# A minibinder for the transcriptional repressor YcgE

The target is the HTH-type transcriptional repressor YcgE from Dermatophilus congolensis: MKIGDLALRAGVTVKALRYYESLGLLSPGRSENGYRVYSERDFLVTCEIRHLASCGIPPSRVRPFIECLDSGNEYSDDCPEAARLYEETMVEIERVMGELTRRHATLGEHLRRREERRLAAESSSLGD

The starting design is a 63-residue minibinder: MSNEDKATDLATMWPYENGDSKNFTEVQVIFLLALLSNPDEKSAIESARKEMEEKGIKFDADF

Predicted structure:
């Protein structure tokens, strides 16, 4: 299939596909007219890259998953390097979750203090 | 296209310093939050760029 057909089918941009190719993750053949021709394997690899990216694993780190399958394993994450990448990504996710948790707690404290000021102002007004 | 998919696409194509996407997860979340809090994608990208600069997340300015 041509690059535009792959992009549409996999739900990615043509720019993303050229980036994946530059990383060596896709190896399209050539038509007699010189156009890039992508295989069904290229489609499946593109879907895997997109899935892993949605989980926080950048395309630049996906090669071990592809190589694991190419080594005859049933699943792309059967190899220890894939498990290590999952663990590293989870650590980064936990760091970001911690930052967001602190932001949420800070706003909660601001709301609490605001309500205390409101109640204090209402009590003073009623005391008049 | 969902804001999660848009954020992943933006983080994927982001001009990381020397192509090193070591901050990918953080950049992905920065874009997601920017998309949720801005009226359009252009404004979200500008907001995300400013937050990355404030956090010291380096990128190639010439992209």
């Amino acid at each position: 299939m041509k690059i535009g057909d792959l992009a549409l089918r996999a739900g990615v941009t043509v720019k993303a596909l050229r980036y994946y190719e530059s990383l060596g993750l896709l190896s399209p053949g050539r038509s007699e007219n010189g156009y890039r021709v992508y295989s069904e394997r290229d489609f499946l690899v593109t879907c895997e890259i997109r899935h892993l990216a949605s989980c926080g694993i950048p395309p630049s780190r996906v090669r071990p998953f592809i190589e694991c399958l190419d080594s005859g394993n049933e699943y792309s994450d059967d190899c220890p390097e894939a498990a290590r990448l999952y663990e590293e990504t989870m650590v980064e996710i936990e760091r970001v979750m911690g930052e967001l948790t602190r932001r949420h707690a800070t706003l909660g404290e601001h709301l609490r203090r605001r309500e205390e000021r409101r109640l204090a102002a209402e009590s003073s007004s009623l005391g008049d | 296209m969902s804001n999660e998919d848009k954020a992943t696409d933006l983080a994927t194509m982001w001009p990381y310093e020397n192509g090193d996407s070591k901050n990918f997860t953080e950049v992905q979340v920065i874009f997601l939050l920017a998309l949720l809090s801005n009226p359009d994608e252009k404004s979200a990208i500008e907001s995300a760029r400013k937050e990355m600069e404030e956090k010291g997340i380096k990128f190639d300015a010439d992209f």

The target's site includes a helical patch around Lys15 and Tyr19, a loop from Gly56 to Arg61, and a helix bearing Glu92, Arg95, Glu99 and Arg103. All structures and outcomes here are a model's predictions, plausible but unverified by experiment. Each design makes replacements in the incumbent, the best binder so far, and is compared with it.

## The central loop and the charged helix

The first design combines T25Y and K55F. Binder Thr25 hydrogen-bonds to the target's Gly56 backbone and touches Glu92 and Ile93, while Lys55 forms a salt bridge with target Glu99. The modelled interaction gets much weaker. No reliable pose emerges; crowding by tyrosine or the lost bridge could be responsible.

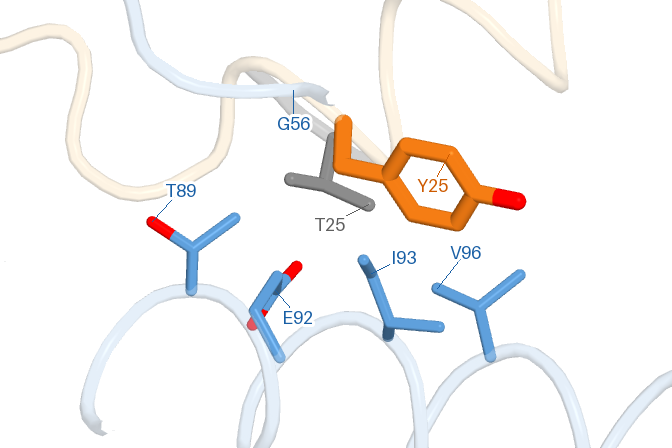
T25Y near target Gly56, Glu92 and Ile93, with the old side chain gray, the new one orange and target residues blue. Dashes in these pictures mark polar contacts in a single prediction; the text counts only contacts that most of the models share.

Next come S21R and K55Y. Binder Ser21 rests against target Pro58 and hydrogen-bonds to Ser60, and Lys55 pairs with Glu99. Again the predicted interaction weakens sharply. The binder's placement is uncertain, but arginine may be too large for serine's spot, and tyrosine cannot supply lysine's charge.

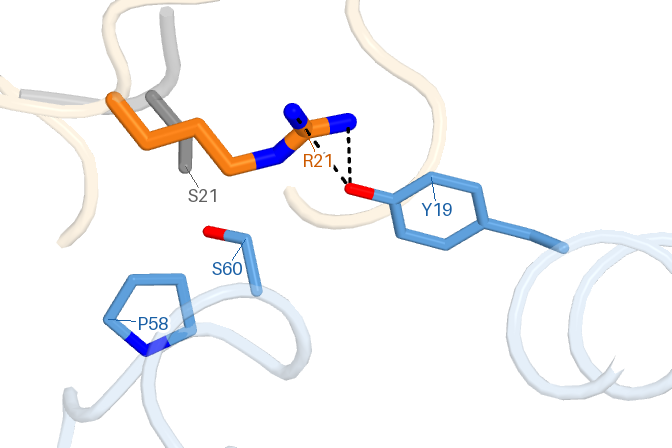
S21R with target Tyr19, Pro58 and Ser60.

E26L accompanies K55G. Binder Glu26 bridges to target Arg95 and touches Val96, but lies near the like-charged Glu92 and Glu99; Lys55 is Glu99's partner. The modelled interaction is weaker. Without a dependable pose, one can only suggest that losing the salt bridges outweighs any relief from repulsion.

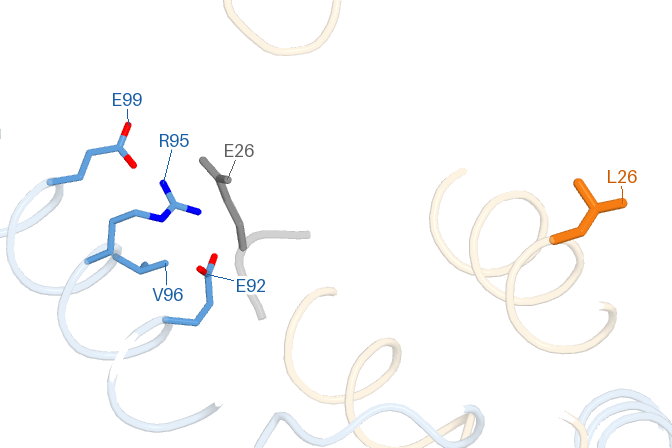
E26L, overlaid on the incumbent's pose, with target Glu92, Arg95, Val96 and Glu99.

F24Y and E51Q alter binder Phe24, which nestles against target Ala53 and Gly56 through Pro59, and Glu51, which pairs with target Arg103. Predicted binding weakens. The model finds no convincing arrangement. An added hydroxyl may suit this nonpolar patch poorly, and glutamine lacks the charge to pair with arginine.

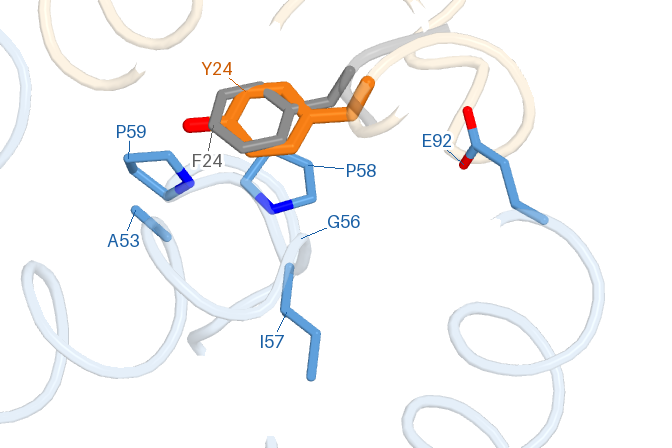
F24Y with target Ala53 and Gly56 through Pro59.

T8I and T25L replace binder Thr8, which touches target Ala53, and Thr25, with its bond to Gly56. The modelled interaction is essentially unchanged, so the incumbent stays. Ile8 meets target Ser54, while Leu25 lies against Gly56, Glu92, Ile93 and Val96. Added nonpolar contact may offset the lost hydrogen bond and small losses elsewhere.

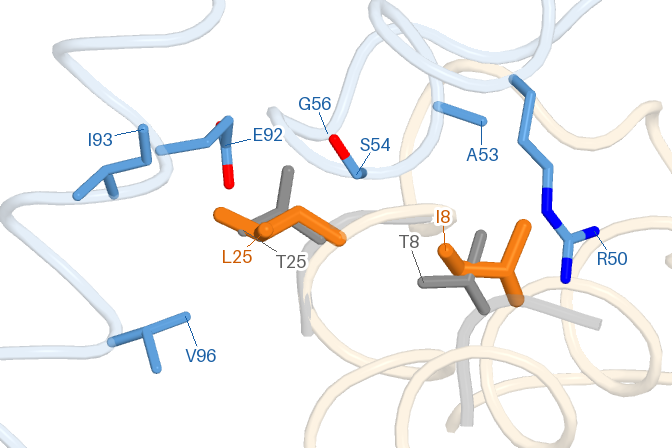
T8I and T25L with target Ala53, Ser54, Gly56, Ile93 and Val96.

F24Y returns with E51D, again changing the ring on the target's loop and the partner of its Arg103. The result is a weaker modelled interaction, with no trustworthy pose. Aspartate keeps the charge, which casts suspicion on the tyrosine, although the shorter acid might also fail to reach.

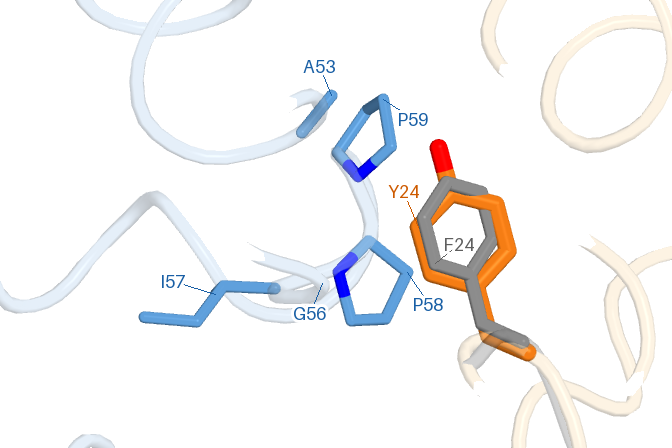
F24Y, overlaid on the incumbent's pose, with target Ala53 and Gly56 through Pro59.

M13N, F24L and E51D change those two positions plus binder Met13, which touches target Lys15, Ala16 and Tyr19. The predicted interaction falls off steeply. No pose is well defined, though smaller side chains at 13 and 24 plausibly leave nonpolar surface uncovered.

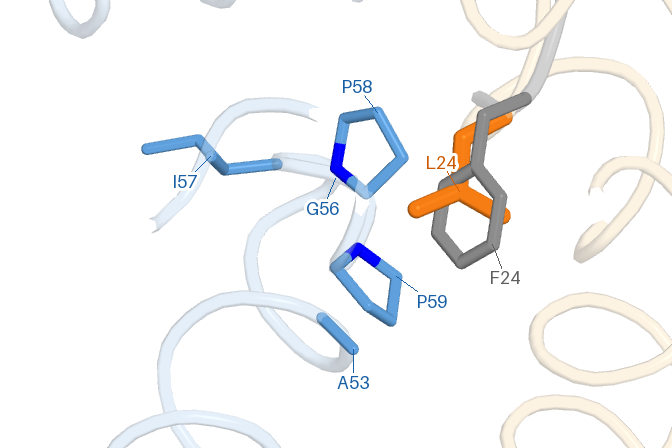
F24L with target Ala53 and Gly56 through Pro59.

## Around target Tyr19 and Ser54

P15E is paired with T25M. Binder Pro15 has no steady target contact, and Thr25 sits by target Gly56, Glu92 and Ile93. The modelled interaction becomes much stronger, and this design is the new incumbent.

Glu15 lies against target Tyr19 and hydrogen-bonds to it and to Ser60, including that residue's backbone. Met25 keeps threonine's neighbors without the hydrogen bond. Binder Tyr16 now touches target Lys15 and Tyr19, and binder Glu17 bridges to Lys15, although Ser21 loses its bond to Ser60. Removing proline may let the binder's first helix settle against the target, but the two replacements cannot be credited separately.

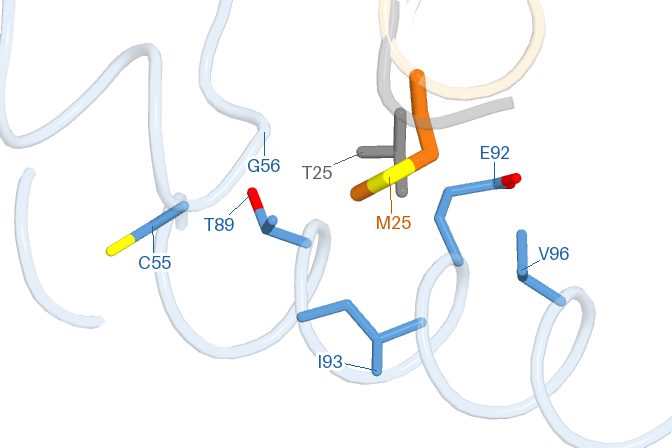
T25M with target Gly56, Glu92, Ile93 and Val96.

T12N and L33W change binder Thr12, which rests on target Tyr19 and Pro59, and Leu33, which only grazes target Leu100 and Arg103. The modelled interaction weakens greatly, and the pose is unresolved. Asparagine may be too polar for threonine's niche, or tryptophan too bulky.

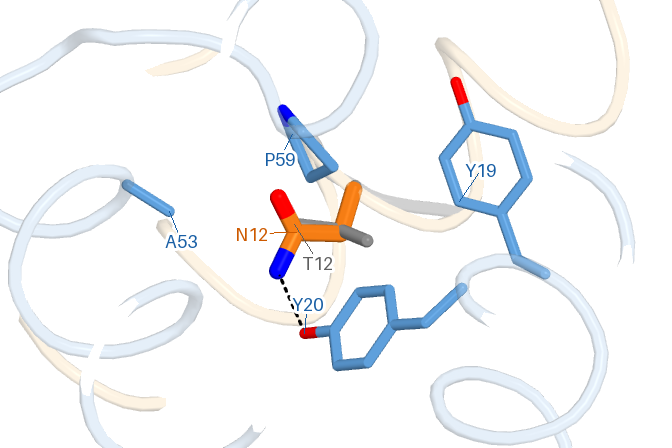
T12N with target Tyr19, Tyr20, Ala53 and Pro59.

Y16K and Q28F replace binder Tyr16, against target Lys15 and Tyr19, and Gln28, which hydrogen-bonds to the target's Ala53 backbone. Predicted binding is far weaker. Lys16 retains only Tyr19, Phe28 just brushes Ser54, and the binder's Glu17 bridge disappears. Lysine probably sits poorly near target Lys15, and phenylalanine cannot replace the hydrogen bond.

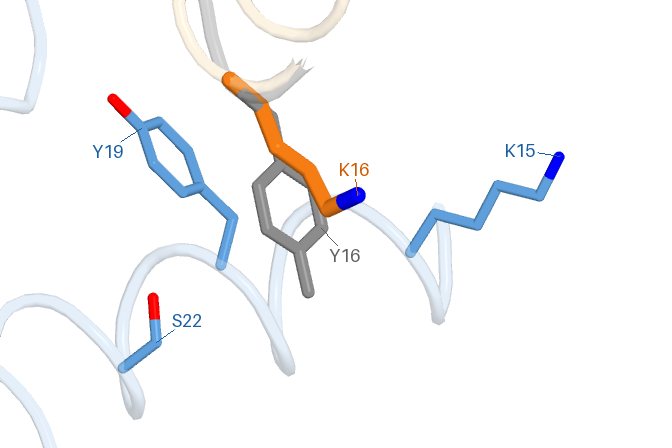
Y16K with target Lys15, Tyr19 and Ser22.

With E15V and Q28Y, the binder residues in question bond to target Tyr19 and Ser60, and to Ala53, respectively. A much weaker modelled interaction follows. The pose is unreliable, but valine's side chain cannot hydrogen-bond, and a ring may fit poorly at 28.

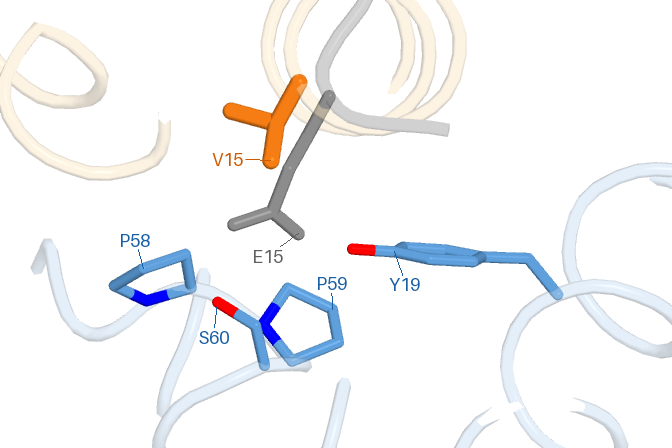
E15V with target Tyr19, Pro58, Pro59 and Ser60.

M13K and E15D alter binder Met13, beside target Lys15 and Ala16, and Glu15, bonded to Tyr19 and Ser60. The predicted interaction drops substantially. Lys13 brings positive charge near target Lys15. Asp15 still bonds to Tyr19 and Ser60 but loses the backbone bond and the snug contact with Tyr19. Repulsion and shorter reach may both contribute.

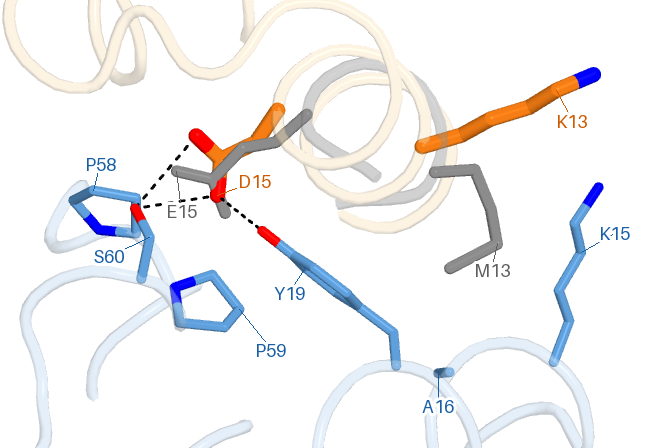
E15D and M13K with target Lys15, Ala16, Tyr19 and Ser60.

T8A and Y16P replace binder Thr8, now touching target Ala53 and Ser54, and Tyr16, against Lys15 and Tyr19. Modelled binding gets much weaker. Ala8 makes no steady contact, Pro16 keeps only Tyr19, and the binder's Glu17 bridge goes. Besides covering less surface, proline may distort the helix.

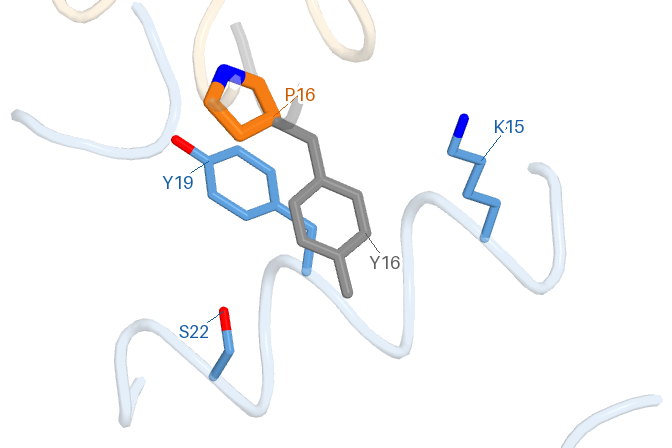
Y16P with target Lys15, Tyr19 and Ser22.

D9E and Q28R change binder Asp9, which has no steady target partner, and Gln28, bonded to target Ala53. The modelled interaction gets stronger, and both replacements enter the incumbent. Glu9 touches and hydrogen-bonds to target Thr13, while Arg28 lies against Ser54 and bonds to its backbone. Binder Met25 and Glu26 also gain contact with target Val96. Longer reach plausibly helps at both changed positions.

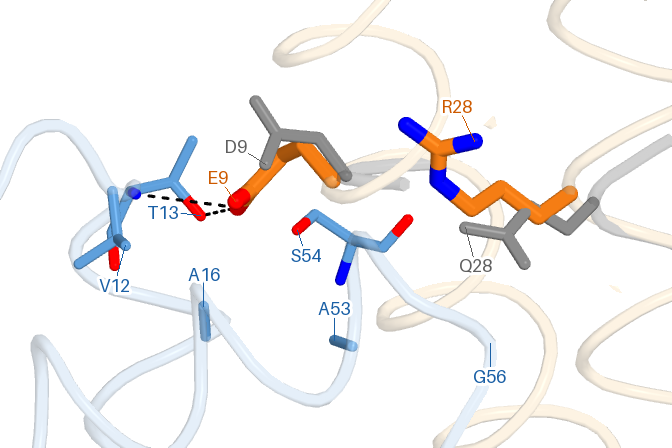
Q28R and D9E with target Thr13, Ala53 and Ser54.

## The surfaces by target Lys15 and Glu92

M13L, E26D and D60N come together. Binder Met13 touches target Lys15 and Ala16; Glu26 bridges to Arg95 and touches Val96 but lies near Glu99; Asp60 has no steady contact. The predicted interaction strengthens, making this the incumbent.

Leu13 keeps methionine's partners, and Asn60 remains out of contact. Asp26 holds the bridge while withdrawing from Val96 and Glu99. Binder Thr12 gains target Tyr20, and binder Glu51 no longer sits near Glu99. Reduced repulsion may explain the gain, though no replacement is isolated.

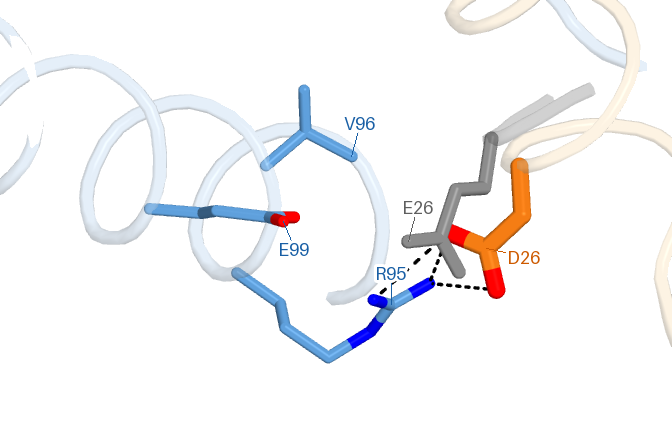
E26D with target Arg95, Val96 and Glu99.

Y16I and M25E replace binder Tyr16, on target Lys15 and Tyr19, and Met25, on Gly56, Glu92 and Ile93. The modelled interaction is much weaker. Ile16 keeps both partners, but Glu25 loses Glu92; binder Glu9 loses its bonds to Thr13, and Thr12 leaves Tyr19. An acid probably suits the surface between target Ile93 and Glu92 poorly, though isoleucine may share the blame.

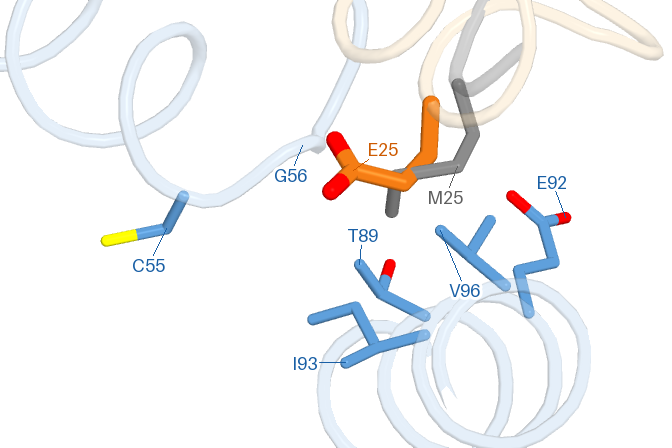
M25E with target Gly56, Glu92, Ile93 and Val96.

## The whole interface

The best design carries D9E, M13L, P15E, T25M, E26D, Q28R and D60N, and its modelled interaction is much stronger than the starting design's: MSNEDKATELATLWEYENGDSKNFMDVRVIFLLALLSNPDEKSAIESARKEMEEKGIKFNADF

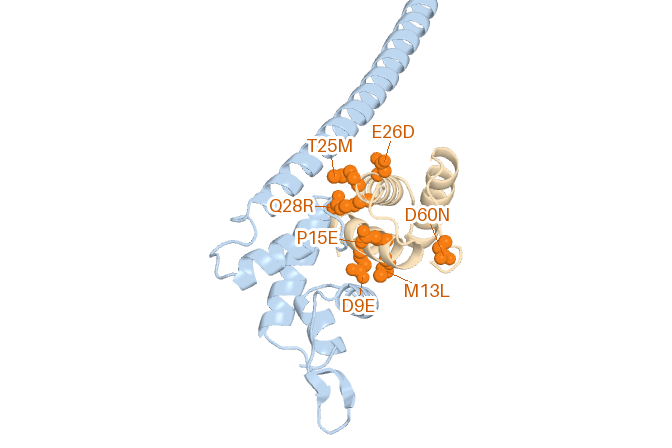
The final complex, with the target pale blue, the binder pale orange and the changed side chains as orange spheres.

The predictions favor a largely nonpolar center: binder Phe24 on the target's Gly56 to Pro59 stretch, Met25 against Ile93, Val29 on Val96, and Thr12 against Tyr19, Tyr20 and Pro59. Near target Lys15, they favor uncharged packing from binder Leu13 and Tyr16.

Around that center, they favor polar side chains with enough reach: binder Glu15 for target Tyr19 and Ser60, Glu9 for Thr13, and Arg28 for the Ser54 backbone. Opposite charges complete the interface, with binder Asp5, Glu17, Asp26 and Lys55 meeting target Arg50, Lys15, Arg95 and Glu99, respectively.

Designs fare worse in the model when they put lysine at binder position 13 or 16, proline at 16, an acid or ring at 25, or a ring at 28, and when they give up Glu15, Phe24 or Lys55. Because replacements always come in groups, each of these preferences remains an inference.